Substitutions in a nanobody against a Micromonospora flavin reductase

The target is flavin reductase from a Micromonospora species, possibly a single domain of the enzyme: MPRYRPHVAARPSWRCRVCGAAWPCSPARLALLGEYRENRTGLLIYLGTLMYEATVDLAELNGQVVPDGLADRFLNWARAR

The starting nanobody, numbered sequentially along its chain, is: DVQLVESGGGLVQAGGSLRLSCAASGFTFSRSTMYWGRQAPGKGREWVSGIVPGGLVTAYASSVKGRFTISRDNAKNTLYLQMNNLKPEDTALYYCVKDKDRAHHPFFLSDDSAYWGQGTQVTVSS

The predicted pose of the binder on its target:
Amino acid sequence: MPRYRPHVAARPSWRCRVCGAAWPCSPARLALLGEYRENRTGLLIYLGTLMYEATVDLAELNGQVVPDGLADRFLNWARAR
Amino acid sequence: DVQLVESGGGLVQAGGSLRLSCAASGFTFSRSTMYWGRQAPGKGREWVSGIVPGGLVTAYASSVKGRFTISRDNAKNTLYLQMNNLKPEDTALYYCVKDKDRAHHPFFLSDDSAYWGQGTQVTVSS
Repeated sequence: MPRYRPHVAARPSWRCRVCGAAWPCSPARLALLGEYRENRTGLLIYLGTLMYEATVDLAELNGQVVPDGLADRFLNWARAR
Repeated sequence: DVQLVESGGGLVQAGGSLRLSCAASGFTFSRSTMYWGRQAPGKGREWVSGIVPGGLVTAYASSVKGRFTISRDNAKNTLYLQMNNLKPEDTALYYCVKDKDRAHHPFFLSDDSAYWGQGTQVTVSS
């Protein structure tokens, strides 16, 4: 069995605790699509909730400047396609 | 202490409109994902609509999509549900719902996963 750790976000950086990439990283996205494969609406509400939390955290880390592209990072990959 | 107090229910004819309100206290409303749920006579509780903090993402059950609009006013700690083109099958006790703090899966709420208000009755006559 390969060693496996869940790819979850560290707060407040929102980097993956396993791979260090901006969360949701590719493994996290695949896991979420699998977990929510019959509940896309639930996935979007969950990701929208996390995007808001990340918006607050990342703005505080970045001098109250919200990073660009949070919708693409958190939501748009999970919409249809 | 989480408190959720719904109002705005009543008796209305089919095709009519109502606006429900939920006054929230005892938590940071502006940082919380909020929902409306309902319970029709002889049925279990069902999810109706949800809105994330900031309002950028909203979601609706298929039975109400296009007719109901969820919104929030963080300055007033108030959640709203605008219900248009009401149908007899919308008759239910409508609940304001807050997800519990430990949950990052706010969809398909249960009694163990959420705080529910007392409800406000909506009755749609034909």

All structures and binding effects here are model predictions, and experiments might show something different.

The first candidate changes H to F at position 104, in the binder's CDR3. The starting design, which serves as the first parent, has no dependable placement on the target, so H104 has no contacts to cite. The substitution is expected to hurt. Phenylalanine keeps a ring while giving up histidine's hydrogen-bonding groups, but the binding mode stays uncertain and no contact explains the result.

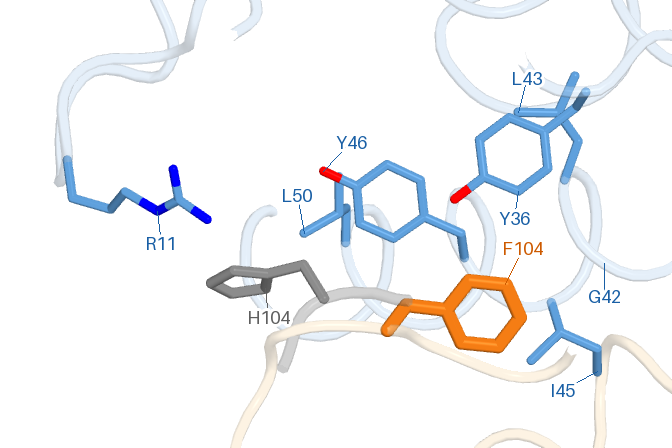
H to F at position 104, with the old side chain in gray, the new one in orange and target residues, including Y36, I45 and Y46, in blue. Here and below, any dashes link polar atoms that lie close in one sampled model; the description keeps to bonds found in a majority of the models.

Next comes G to A at position 54 in CDR2, where the glycine likewise has no known partner. This candidate comes out behind in the prediction, still without a settled position. A methyl group restricts the backbone shapes open to a loop, though whether that matters here is unclear.

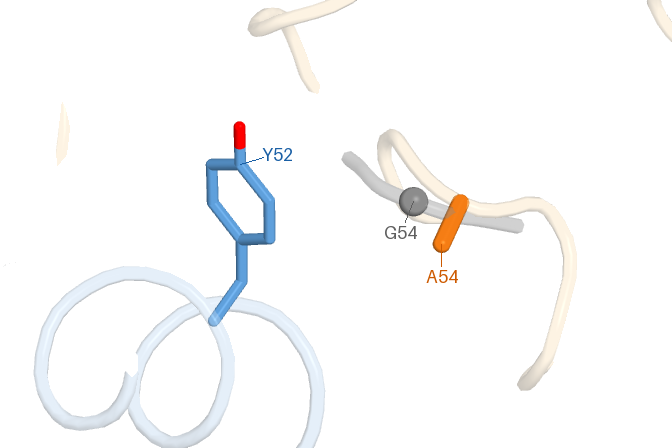
G to A at position 54, near target Y52.

The third candidate combines V to I at position 52 and G to P at position 54, both in CDR2, with F to K at position 108 in CDR3. None of the old residues has established contacts. Together the substitutions are expected to hurt. They add bulk, stiffen a loop and introduce a charge, but the complex remains unresolved and the effects cannot be separated.

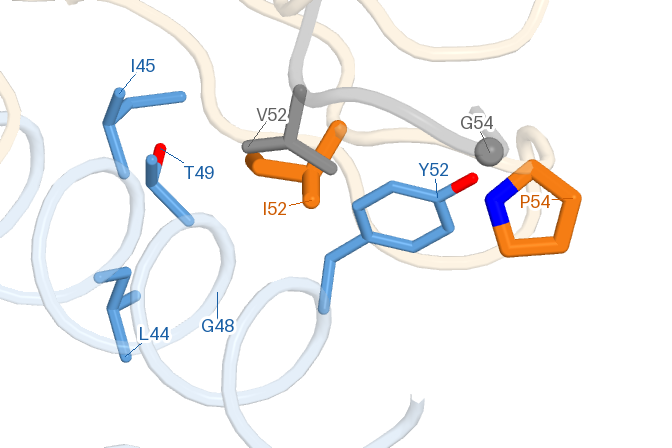
V to I at position 52 and G to P at position 54, with target I45, G48, T49 and Y52.

Another candidate touches each CDR: R to W at position 31, G to S at position 54 and P to E at position 106. Again, what the original residues touch is unknown. The prediction puts it behind the parent, and no credible interface emerges to show why.

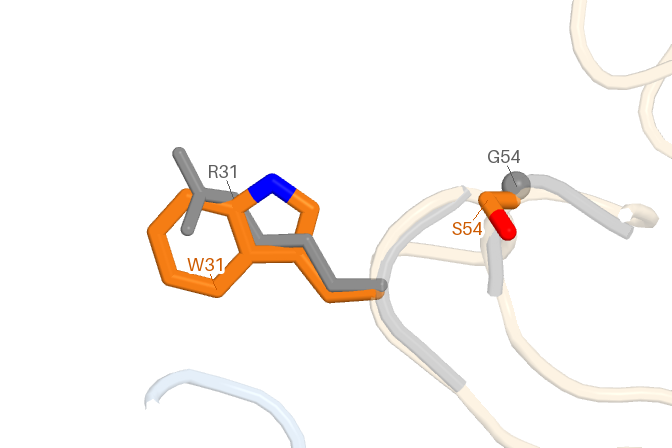
R to W at position 31 and G to S at position 54, with the old binder laid onto the new pose and no target residue close enough to draw.

The following candidate pairs Y to P at position 35 in CDR1 with P to N at position 106 and F to T at position 108 in CDR3, all without assignable contacts in the parent. It comes out behind in the prediction and is no more securely placed. Losing aromatic side chains and moving a proline could disturb the nanobody's own shape, but that is conjecture.

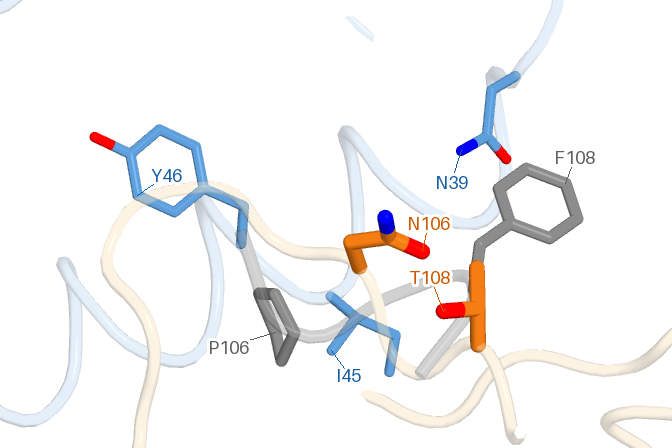
P to N at position 106 and F to T at position 108, with target N39, I45 and Y46.

A to W at position 59 puts a large ring system in CDR2, replacing a small residue with no defined partner. This is expected to hurt. The extra hydrophobic surface yields no convincing binding mode, and the starting design remains the parent.

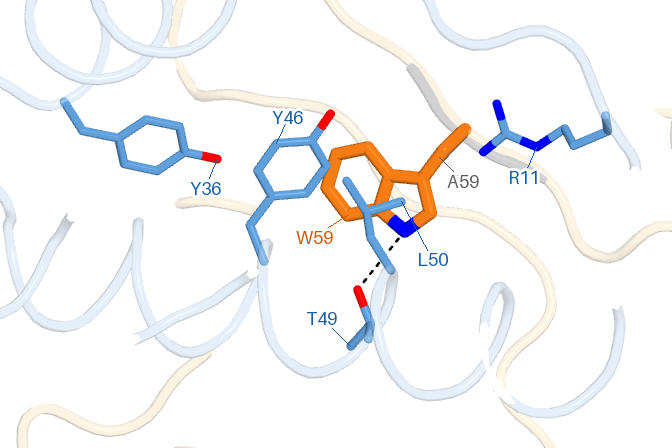
A to W at position 59, with the old binder laid onto the new pose beside target Y36, Y46, T49 and L50.

Returning to CDR3, the next candidate changes H to R at position 104, where the histidine has no reliable contacts. It comes out ahead in the prediction, and the nanobody now takes a defined position. Binder R104 forms a salt bridge with target E35, donates a hydrogen bond to the backbone of Y36, and both hydrogen-bonds to and lies against Y46. Arginine probably suits this helical patch because its long side chain ends in a flat, positive group that can serve several acceptors at once, something neither histidine nor phenylalanine offers. This candidate becomes the parent.

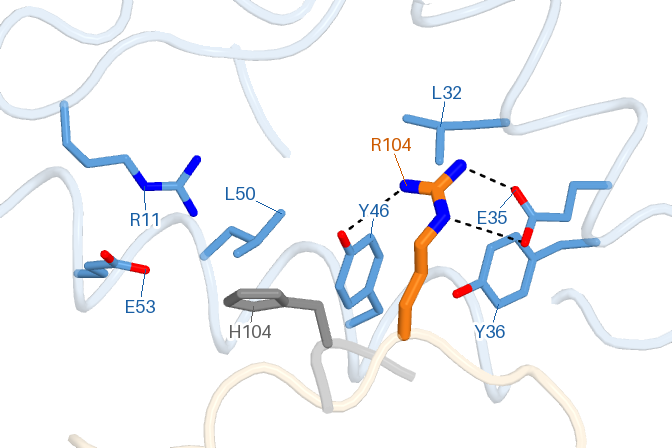
H to R at position 104, with target E35, Y36 and Y46.

The next candidate makes I to T at position 51 and L to Y at position 56 in CDR2, plus F to E at position 107 in CDR3. The old residues only graze the target, at I45, M51 and N39 respectively. The combination is expected to help. Binder T51 still just brushes I45, but Y56 rests against target G48, M51 and L75 and hydrogen-bonds to the backbone of G48 and Y52. Binder E107 gains a hydrogen bond to N39, in a target loop, while binder V52 loses contact with T49. Tyrosine's broad ring and hydroxyl plausibly make fuller use of the helix surface, and glutamate suits an amide neighbor, though no single substitution can be credited. All three are carried forward.

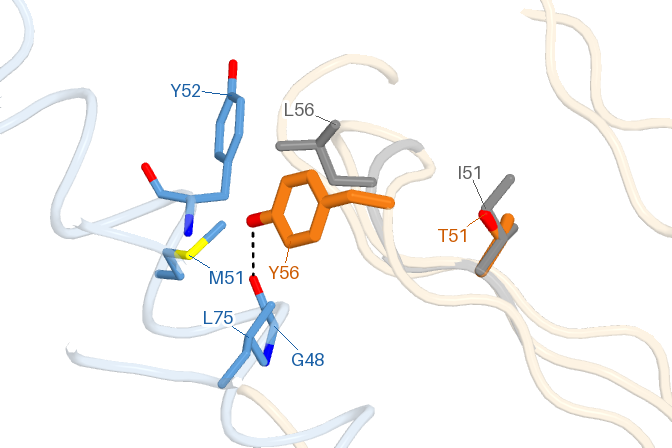
L to Y at position 56 and I to T at position 51, with target G48, M51, Y52 and L75.

From this parent come V to I at position 52, Y to G at position 56 and R to S at position 102 in CDR3. Binder V52 sits against target I45 and G48, and Y56 makes the contacts just described. Binder R102 lies along L50 and E53 and forms a salt bridge with E53, although it is also near the target's positively charged R11. The candidate comes out far behind in the prediction. Isoleucine keeps the valine's contacts, but glycine makes no lasting contact, and serine retains only a hydrogen bond to E53. Stripping away the tyrosine and the contact with L50 probably matters, in unknown proportions.

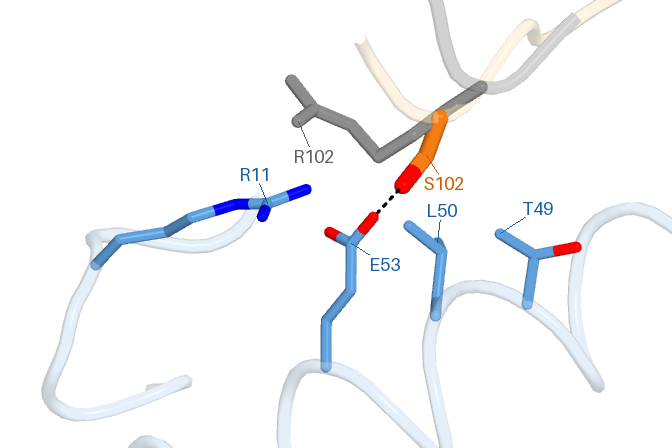
R to S at position 102, with target R11, L50 and E53.

R to H at position 102 is then tried alone, replacing the arginine that touches target L50, pairs with E53 and sits near R11. The prediction is essentially unchanged. Histidine keeps the L50 contact and hydrogen-bonds to E53, so losing the salt bridge may be offset by relief from the repulsion with R11. The parent keeps its arginine.

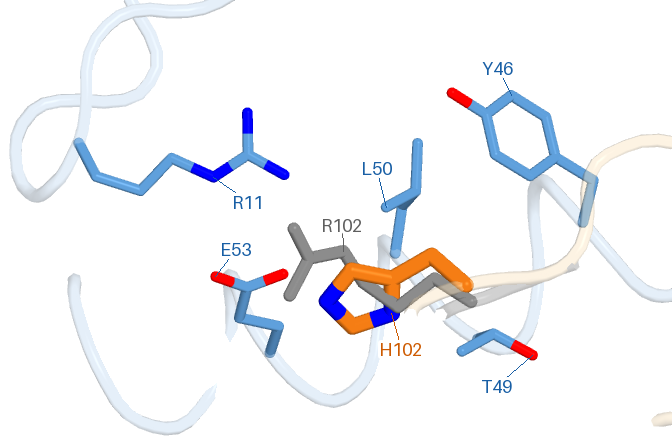
R to H at position 102, with target R11, L50 and E53.

In CDR1, S to Q at position 30 lengthens a residue that only skims target Y52. This candidate comes out level with the parent in the prediction. Glutamine also makes only a glancing contact, suggesting that the position lies at the rim of the interface. It is not adopted.

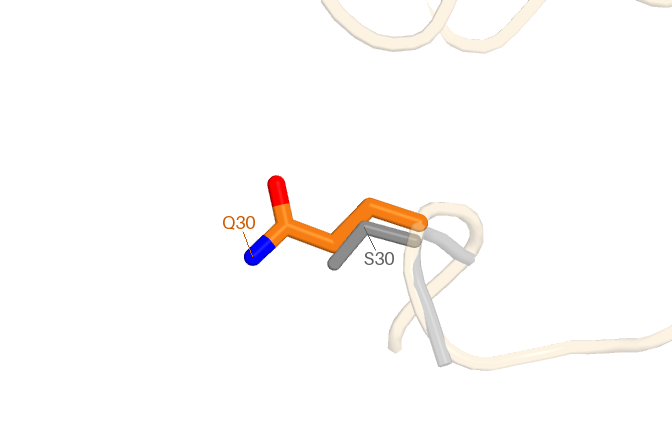
S to Q at position 30, with no target residue close enough to draw.

The next candidate combines P to I at position 53, V to Q at position 57 and R to K at position 104. In the parent, P53 leans on target Y52, V57 nestles among L44, I45 and L75, and R104 engages E35, Y36 and Y46. The set is expected to hurt badly, and the nanobody loses its defined placement. Each substitution could contribute: isoleucine lacks proline's rigidity, glutamine brings a polar group to a hydrophobic patch, and lysine keeps arginine's charge without its spread of hydrogen-bond donors.

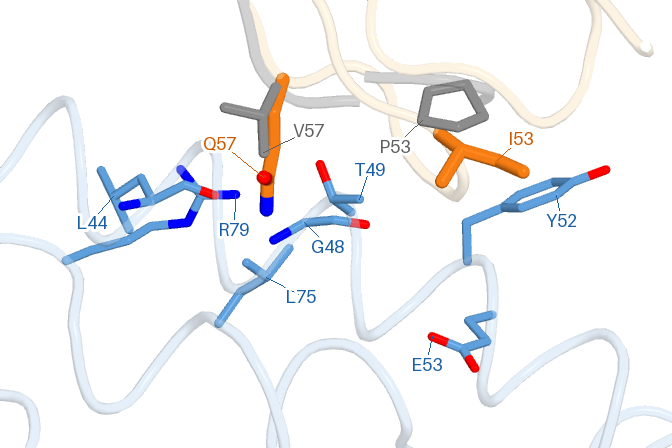
V to Q at position 57 and P to I at position 53, with the variant laid onto the parent's pose beside target L44, Y52 and L75.

V to T at position 52 alters a CDR2 residue that rests on target I45 and G48. The substitution is expected to help. Threonine keeps those contacts and also reaches T49. Nearby, binder Y56 gives up its contact with G48 and its backbone hydrogen bonds, instead lying against target Y52 and hydrogen-bonding to T55. Threonine has nearly valine's shape with a hydroxyl in place of a methyl, which may fit better beside the polar T49, though the gain could also come from the tyrosine's rearrangement. This is the new parent.

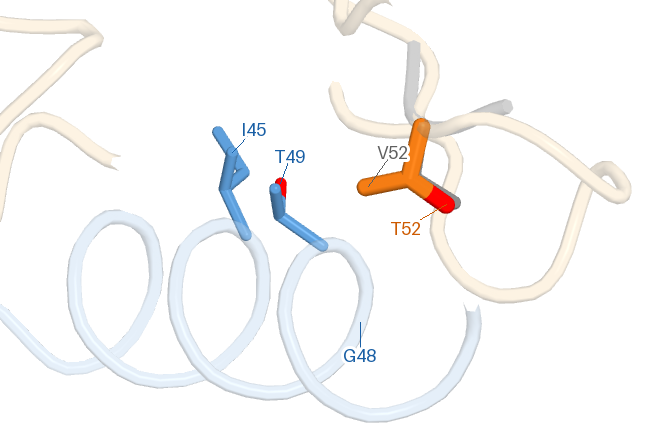
V to T at position 52, with target I45, G48 and T49.

Another candidate brings together S to A at position 30, Y to I at position 35 and V to N at position 57. Binder S30 lightly touches target Y52, Y35 sits against I45, and V57 contacts L44, I45 and L75. It falls far behind in the prediction, with no trustworthy placement left. Disrupted hydrophobic contact around I45 is a reasonable suspect. Both candidates with a polar amide at position 57 fare badly, but neither tests it alone.

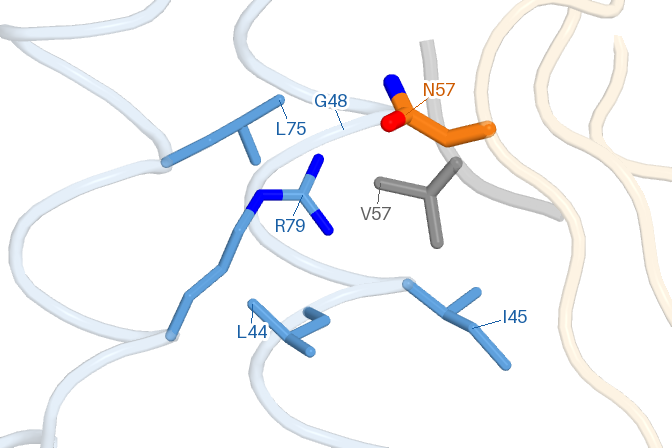
V to N at position 57, with the variant laid onto the parent's pose beside target L44, I45 and L75.

E to D at position 107 shortens the CDR3 side chain that hydrogen-bonds to target N39. This is expected to make little difference. Aspartate only grazes N39, which suggests that the hydrogen bond contributes little. The parent keeps its glutamate.

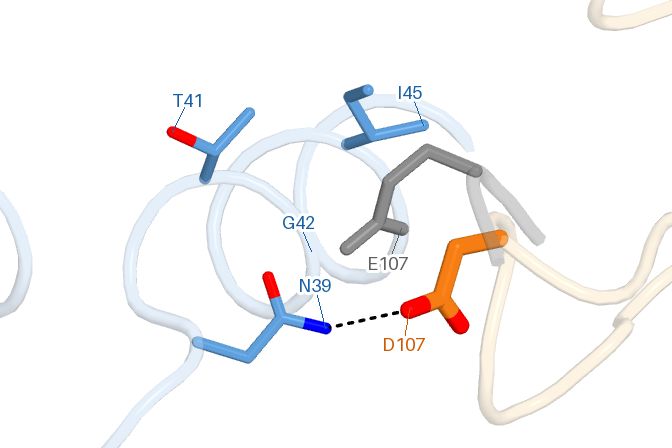
E to D at position 107, with target N39, T41, G42 and I45.

T to L at position 52 replaces the threonine that lies against target I45, G48 and T49. The candidate comes out far behind in the prediction and can no longer be placed with confidence. Valine, threonine and isoleucine all branch next to the backbone, and all maintain contact here. Leucine branches farther out and may crowd the helix where it approaches closely at G48.

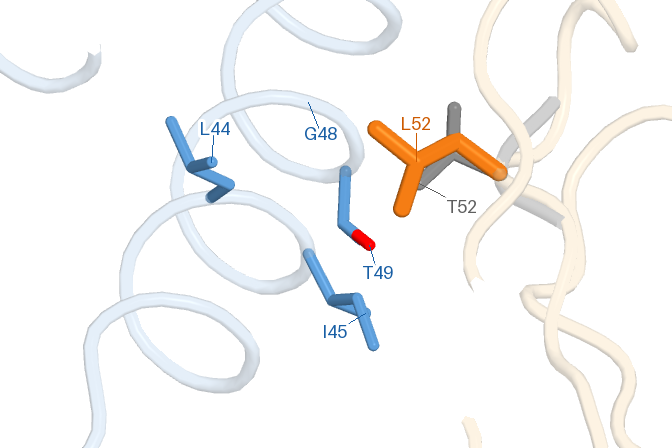
T to L at position 52, with the variant laid onto the parent's pose beside target I45, G48 and T49.

The best design overall carries I to T at position 51, V to T at position 52, L to Y at position 56, H to R at position 104 and F to E at position 107. It comes out far ahead of the start in the prediction, with a confidently modelled interface.

Its sequence is: DVQLVESGGGLVQAGGSLRLSCAASGFTFSRSTMYWGRQAPGKGREWVSGTTPGGYVTAYASSVKGRFTISRDNAKNTLYLQMNNLKPEDTALYYCVKDKDRARHPEFLSDDSAYWGQGTQVTVSS

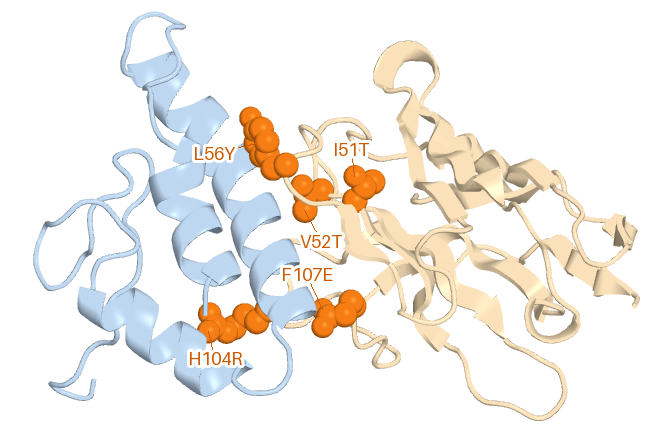
The final complex, with the target in pale blue, the binder in pale orange and the side chains that differ from the start as orange spheres.

For this target, the predictions favor a polar anchor beside a largely hydrophobic helix face. The anchor is arginine at binder position 104, engaging target E35, Y36 and Y46, with binder H105 also contacting E35 and Y36. Target I45 is surrounded by binder Y35, framework W47, T52, V57, A59 and P106, while binder T33 hydrogen-bonds to T49 and binder R31 and P53 lie against target Y52.

Position 52 is best served by a compact, branched side chain, with threonine preferred. Combined substitutions suggest keeping tyrosine at position 56, for target M51, Y52 and T55, and a nonpolar residue at position 57, for L44, I45 and L75. There is more latitude at position 102, where arginine and histidine both reach L50 and E53, and at positions 30 and 107. The predictions argue against leucine at position 52 and phenylalanine at position 104. Less directly, they discourage glycine at 56, polar amides at 57 and treating lysine as a stand-in for the arginine anchor.